Fitting a nanobody to the bS18 alanine N-acetyltransferase

This site on the [ribosomal protein bS18]-alanine N-acetyltransferase of Bacillota poses a problem of mixed chemistry. Aromatic rings lie among glutamates and arginines, so a binder must cover greasy surfaces while accommodating both kinds of charge. None of these nanobodies has been made or assayed; structures and outcomes alike are computed.

Target: MTVNMRLMREEDLDAVAEIEKLSFPTPWSRDIYKEELTENKFAHYYVIENNQGVVGFIGAWIIFDEIQVTNFAVLPSERTRGYGHMLFQYLINKALLKGGRLMSLEVRESNVAAQKLYQSFGLKKAGIRKRYYTDNNEDAIVMWVEL

Starting nanobody: QVQLVESGGGSVQAGGSLRLSCAASGNTSSIRLMGWFRQAPGKEREGVAALYIVIGRTYYADSVKGRFTVSLDNAKNTVYLQMNSLKPEDTALYYCAARTMYSRFGELDEQYYDYWGQGTQVTVSA

The predicted pose of the binder on its target:
């Protein structure tokens, strides 16, 4: 099975919106992603695809030396194949080339799998945002690393 | 340390306009997001509008979309809230707030803001 990672394009947005809808209780719309791709010069979005098509994506705002991960999802049916690790490493590599050094993100307190993935890349807990996720008022863990 | 000072509040008749200002001083280069919040008597404080510094994207509460506009004057380190078509339910103490971290979430959620002004009163009479 061949796996490829590349910049997200507008033609990917139907697949991205489906992954977003399946992955998050309060998903971003297709129009928000289109605005990110076409109007936000600080936004950098990448997809991972296999023979079946786009199976995951990751995005960040990279502003000077700061990297804020905005979105990161793999199709639920394609999880446990290492795509998440591959995408996160890909983002780090691209962000370093653009001068990024300080990476941060928010993750659900209940999402232990994602937290373990981030810890494996050296991210550490830096704080808690109370009731951050409006669907169930779940707290977010803020994680960060200096690359 | 960031200090925020609001101004421009006052009394106005329904349908009128006001422009609030929020002057930032101190370590202003650390600011990533500026927000406007309001608290009406007997109500919880709620987010009204927010603007990402550098990125320039804006967010609005549904109750003010199309009537309120947030903007930035970089030279003066000042964020504005232009409030048009004011209604009596817009009566509140309005706060400016700043956050030092980028995030796609919590733009209008007060618990995500690190620094706060003391507020400026807006009163809209019927």
């Amino acid at each position: 099975m061949t796996v490829n990672m590349r910049l997200m394009r507008e033609e990917d947005l139907d697949a991205v919106a489906e992954i977003e809808k399946l992955s998050f209780p309060t998903p971003w719309s297709r129009d928000i992603y289109k605005e990110e791709l076409t109007e936000n010069k600080f936004a950098h979005y990448y997809v991972i695809e296999n023979n079946q098509g786009v199976v995951g994506f990751i995005g960040a705002w990279i502003i000077f030396d700061e990297i804020q991960v905005t979105n990161f999802a793999v199709l639920p049916s394609e999880r446990t194949r290492g795509y998440g690790h591959m995408l996160f490493q890909y983002l780090i590599n691209k962000a370093l080339l653009k001068g990024g050094r300080l990476m941060s993100l928010e993750v659900r307190e209940s999402n232990v799998a994602a937290q373990k993935l981030y810890q494996s890349f050296g991210l550490k807990k830096a704080g808690i945002r109370k009731r951050y996720y409006t669907d169930n008022n779940e707290d977010a863990i803020v994680m960060w690393v200096e690359l | 340390q960031v200090q925020l000072v609001e101004s421009g509040g006052g009394s106005v008749q329904a349908g009128g306009s006001l422009r609030l200002s929020c002057a930032a001083s101190g370590n202003t280069s650390s600011i990533r997001l500026m927000g406007w919040f309001r608290q009406a008597p007997g109500k919880e404080r709620e987010g009204v509008a927010a603007l990402y510094i550098v990125i320039g994207r804006t967010y609005y509460a549904d109750s003010v979309k199309g009537r309120f506009t947030v903007s930035l004057d970089n030279a003066k380190n000042t964020v504005y809230l232009q409030m048009n078509s004011l209604k009596p339910e817009d009566t509140a103490l309005y706060y400016c707030a700043a956050r030092t971290m980028y995030s796609r979430f919590g733009e209008l959620d007060e618990q995500y803001y690190d620094y706060w002004g003391q507020g400026t009163q807006v009163t809209v009479s019927a």

Numbering is sequential along each chain, without an antibody scheme. Edits always belong to the nanobody: position 32 and its neighbor 33 lie in CDR1, 52–57 in CDR2, and 101–114 in CDR3. Each design is built on and compared with the incumbent, the best so far.

1. Q: Y52 rests on target W61, while R104 pairs with target E20 and touches W28, T70 and N71. What do Y52W and R104K do? A: Predicted affinity is lower. Both edits are conservative, but no reliable pose emerges to explain the result.

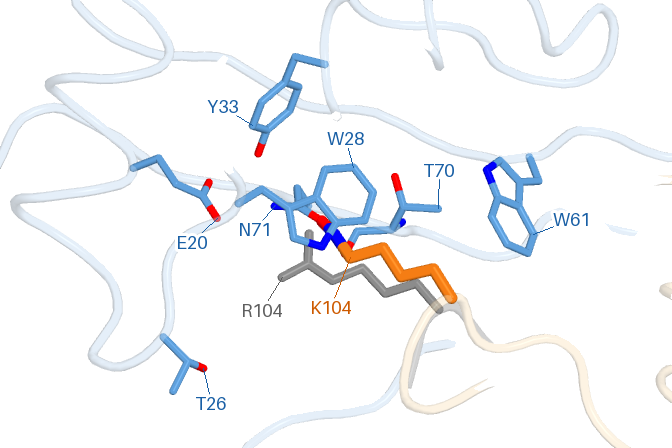
R104K near target E20, W28, T70 and N71, with the old side chain gray, the new one orange and target residues blue. Dashes in these pictures mark polar contacts in a single prediction; the description keeps to bonds found in a majority of the models.

2. Q: R32 forms a salt bridge with target E66; Y52, I55 and Y102 share target W61. How do R32I, Y52T, I55L and Y102R fare? A: The design ranks worse, and its placement is uncertain. Giving up a charge pair and two rings may be the cost.

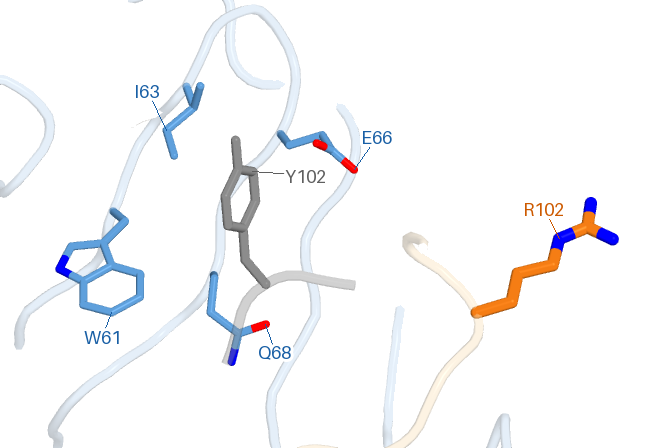
Y102R, laid onto the earlier pose, near target W61, I63, E66 and Q68.

3. Q: Y52 and Y102 contact target W61, R57 pairs with target E35 and E36, and Y112 hydrogen-bonds to target Y132's backbone. What follows from Y52V, R57M, Y102L and Y112H? A: The calculation disfavors them and settles on no pose. Aliphatic replacements plausibly cover W61 less well, and methionine cannot form salt bridges.

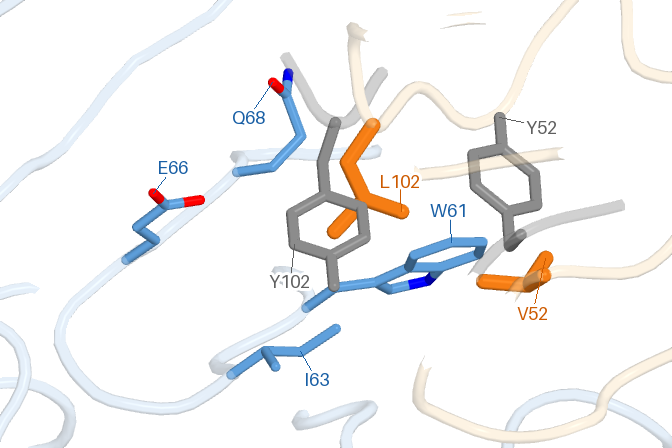
Y102L and Y52V beside target W61, I63, E66 and Q68.

4. Q: F105 and Y112 both lie against target Y132. What about F105Y with Y112E? A: This is a poorer predicted binder, without a dependable pose. Glutamate may be a weak substitute for a ring against Y132.

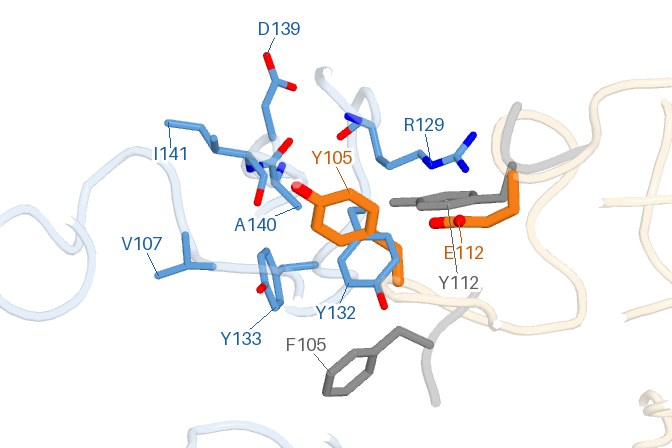
Y112E and F105Y, laid onto the earlier pose, near target R129, Y132 and Y133.

5. Q: M101 touches target V142, and D109 has no steady partner. What comes of M101Y and D109R? A: Predicted affinity is much higher, making this the incumbent. Y101 lies against target R129, perhaps gaining a cation–π interaction. R109 has no steady partner either, but the charge reversal could still contribute.

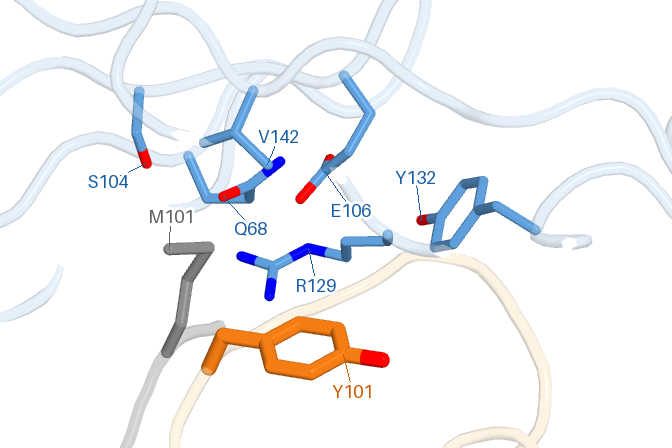
M101Y near target R129, Y132 and V142.

6. Q: L33 makes no lasting contact, Y52 meets target W61, Y102 spans target W61, I63, E66 and Q68, and R104 pairs with target E20. How do L33A, Y52W, Y102W and R104K compare? A: They are favored by the calculation, and all are carried forward. W52 stays on W61, while W102 adds a hydrogen bond to E66, presumably through its indole NH. K104 lacks the salt bridge but keeps target W28, T70 and N71. F105 now reaches target Y133 and R109 reaches target T134, while R57 leaves target N40. Y52W and R104K also appeared in design 1, so their accompanying edits seem to matter.

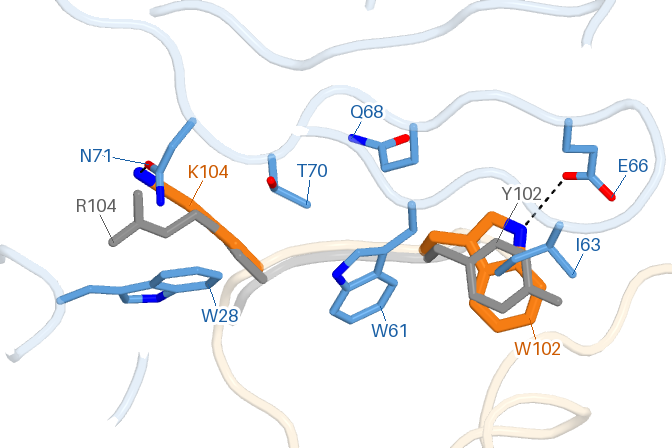
R104K and Y102W among target W28, W61, E66 and N71.

7. Q: W52, Y101, R109 and Y112 contact target W61, R129, T134 and Y132, respectively. What happens with W52Y, Y101L, R109K and Y112F? A: The set is expected to reduce affinity sharply. The pose is unresolved, though losing the ring at 101 and the hydroxyl at 112 could both hurt.

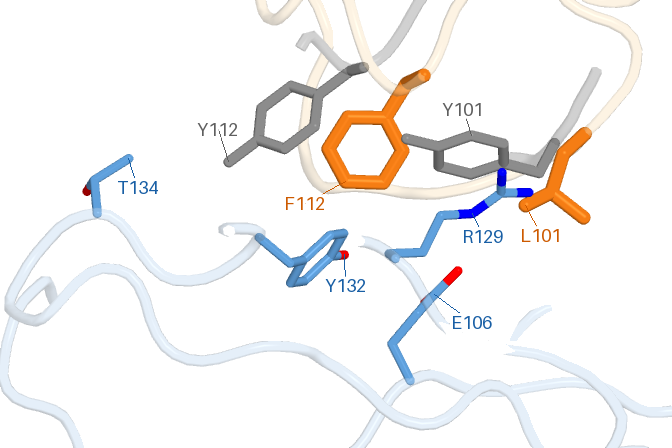
Y112F and Y101L near target R129, Y132 and T134.

8. Q: I55 and W102 share target W61 and I63, Y101 meets target R129, and K104 hydrogen-bonds to target N71. Where do I55M, Y101A, W102T and K104L lead? A: The design ranks far worse and cannot be placed with confidence. Shrinking two large rings probably leaves surface uncovered.

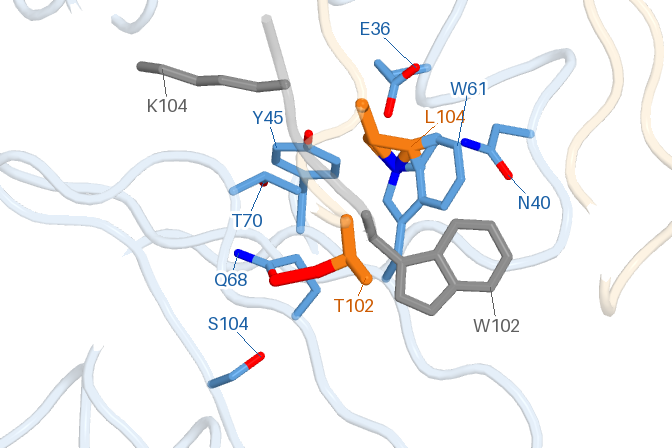
K104L and W102T near target W61, Q68 and T70.

9. Q: W52 and W102 cover target W61, Y101 touches target R129, and Y112 touches target Y132. How do W52V, Y101I, W102S and Y112W perform? A: Predicted affinity is much lower, with no clear binding geometry. One enlarged ring seems unable to make up for three removed.

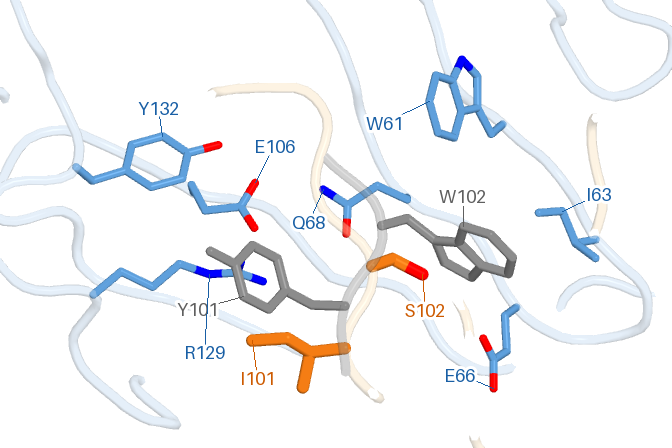
W102S and Y101I near target W61, E66 and R129.

10. Q: R57 pairs with target E35 and E36, Y101 meets target R129, W102 bonds to target E66, and F105 lies on target Y132 and Y133. What do R57T, Y101R, W102Y and F105G bring? A: The calculation strongly disfavors them. T57 only grazes target N40, G105 only brushes target W28, and Y102 retains the packing without the hydrogen bond. R101 sits close to R129, likely adding repulsion to these losses.

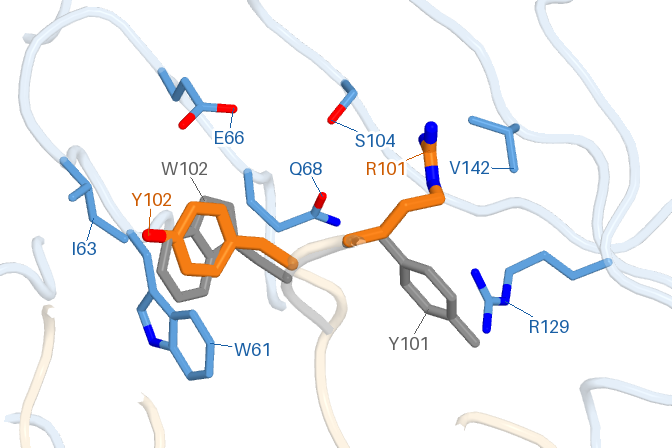
W102Y and Y101R near target W61, E66 and R129.

11. Q: V54 nestles against target F42, I63 and F64, R57 pairs with target E35 and E36, Y101 meets target R129, and S103 hydrogen-bonds to target Y132. What of V54I, R57K, Y101S and S103W? A: This is a far poorer predicted binder, lacking a trustworthy pose. Tryptophan may crowd the space that serine occupied, and Y101's ring is gone too.

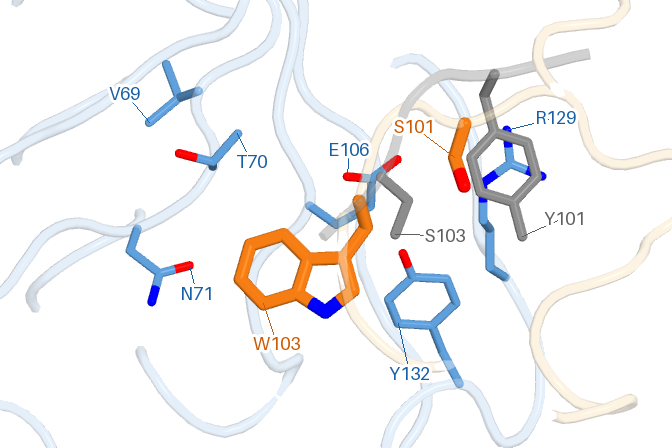
S103W and Y101S near target T70, R129 and Y132.

12. Q: I55 touches target F42, W61 and I63; W102 shares the latter two and bonds to target E66. How are I55K and W102K received? A: Predicted affinity is far lower. No firm pose is found, but burying charges on a greasy patch is probably costly, even with E66 nearby.

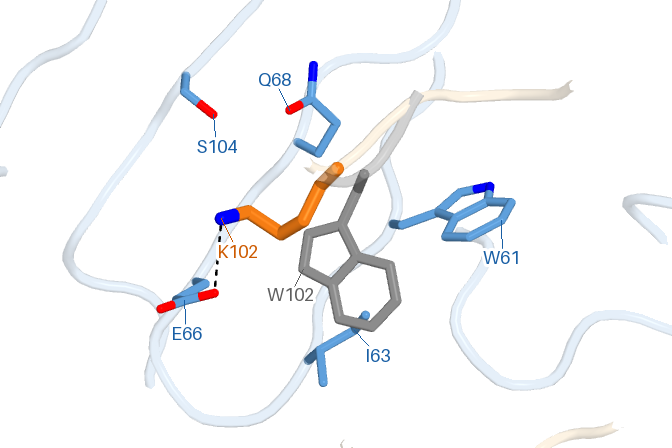
W102K beside target W61, I63, E66 and Q68.

13. Q: R32 pairs with target E66, while Y101, F105 and R109 contact target R129, Y132/Y133 and T134. What results from R32V, Y101L, F105I and R109K? A: The design ranks much worse, with its orientation in doubt. Removing a salt bridge and two rings is a plausible cause.

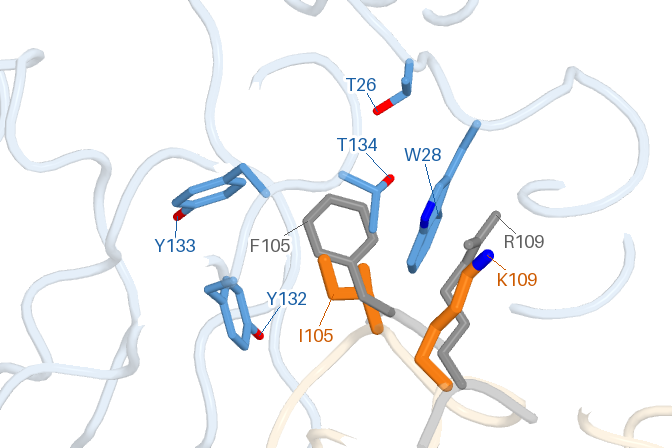
F105I and R109K near target Y132, Y133 and T134.

14. Q: V54 touches target F42, I63 and F64, Y101 meets target R129, and K104 and Y112 hydrogen-bond to target N71 and Y132. How do V54L, Y101F, K104S and Y112N turn out? A: They are expected to reduce affinity greatly. F101 still meets R129, but L54 keeps only F64, S104 trades N71 for target T70's backbone, and N112 loses its hydrogen bond. The backbone bond to target R131 passes from Q111 to R109. Several small losses may add up.

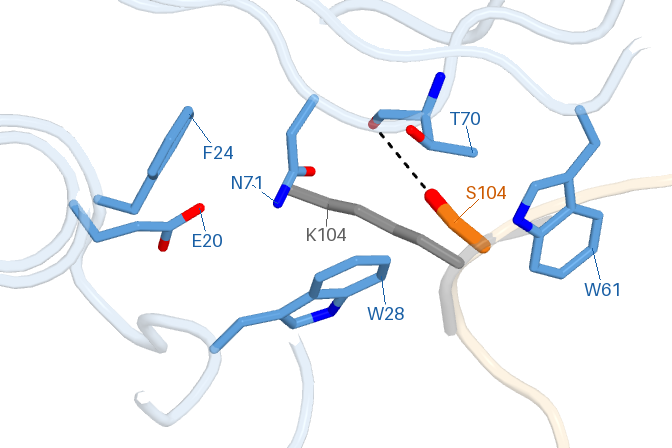
K104S near target W28, T70 and N71.

15. Q: K104 hydrogen-bonds to target N71, and Y112 to target Y132's backbone. What is the effect of K104R and Y112F? A: Predicted affinity is lower. R104 restores the salt bridge with target E20, and R57 regains target N40, but F112 touches Y132 without bonding to it. The lost hydroxyl may outweigh those gains, or lysine may simply fit better.

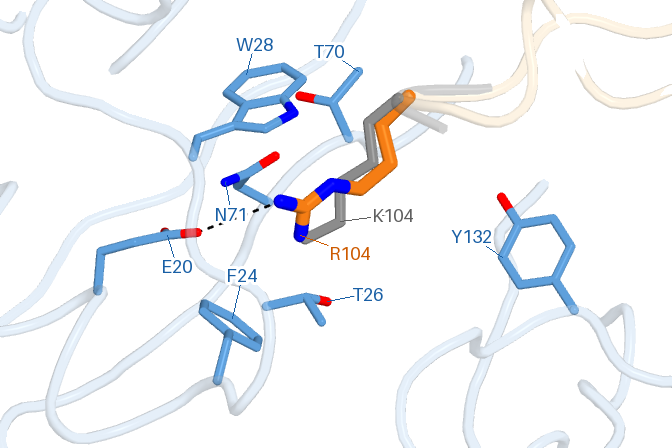
K104R near target E20, W28, T70 and N71.

16. Q: R32 and W102 engage target E66, Y101 meets target R129, and F105 covers target Y132 and Y133. What do R32K, Y101R, W102L and F105H yield? A: The design is strongly disfavored by the calculation and has no convincing pose. Arginine at 101 may again repel R129, while leucine gives up the indole's breadth and hydrogen bond.

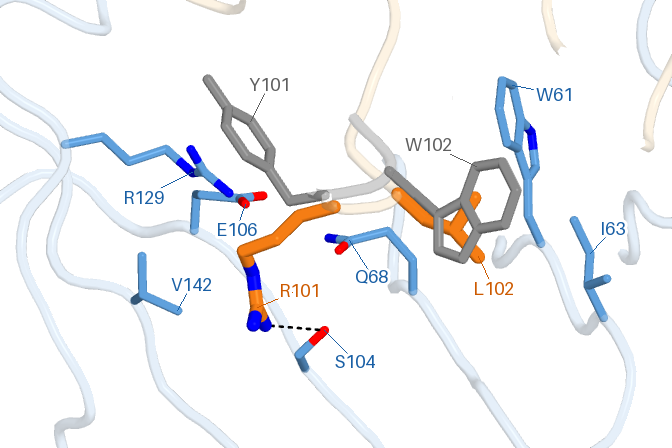
W102L and Y101R near target W61, Q68 and R129.

Design 6 is the best overall. It carries L33A, Y52W, M101Y, Y102W, R104K and D109R, ranks far better than the start, and has a confidently modelled interface.

Final nanobody: QVQLVESGGGSVQAGGSLRLSCAASGNTSSIRAMGWFRQAPGKEREGVAALWIVIGRTYYADSVKGRFTVSLDNAKNTVYLQMNSLKPEDTALYYCAARTYWSKFGELREQYYDYWGQGTQVTVSA

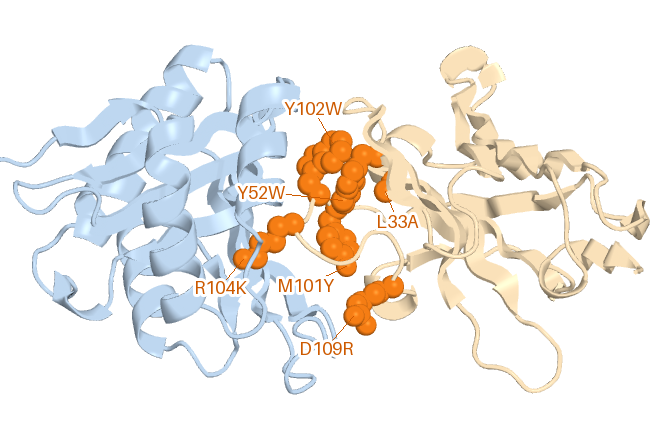
The final complex, with the target pale blue, the nanobody pale orange and side chains that differ from the start as orange spheres.

What does this target want? Every design combines edits, so single-position preferences remain inferences. The predictions favor broad rings at binder positions 52 and 102 against target W61, with a hydrogen-bond donor at 102 for target E66. Binder V54 and I55 supply branched hydrophobic side chains for the patch around target F42 and I63. Tyrosine at 101 suits target R129, while binder S103, F105 and Y112 meet target Y132 with a small donor, a ring and a hydroxyl-bearing ring.

Around this core, the favored design pairs binder R32 with target E66 and binder R57 with target E35 and E36. Binder K104 reaches target N71, and binder R109 and Q111 meet target T134 and R131. The predictions argue against shrinking the rings, putting charges on the W61 patch, facing R129 with another cation, or giving up the salt bridges at 32 and 57 or the hydroxyl at 112.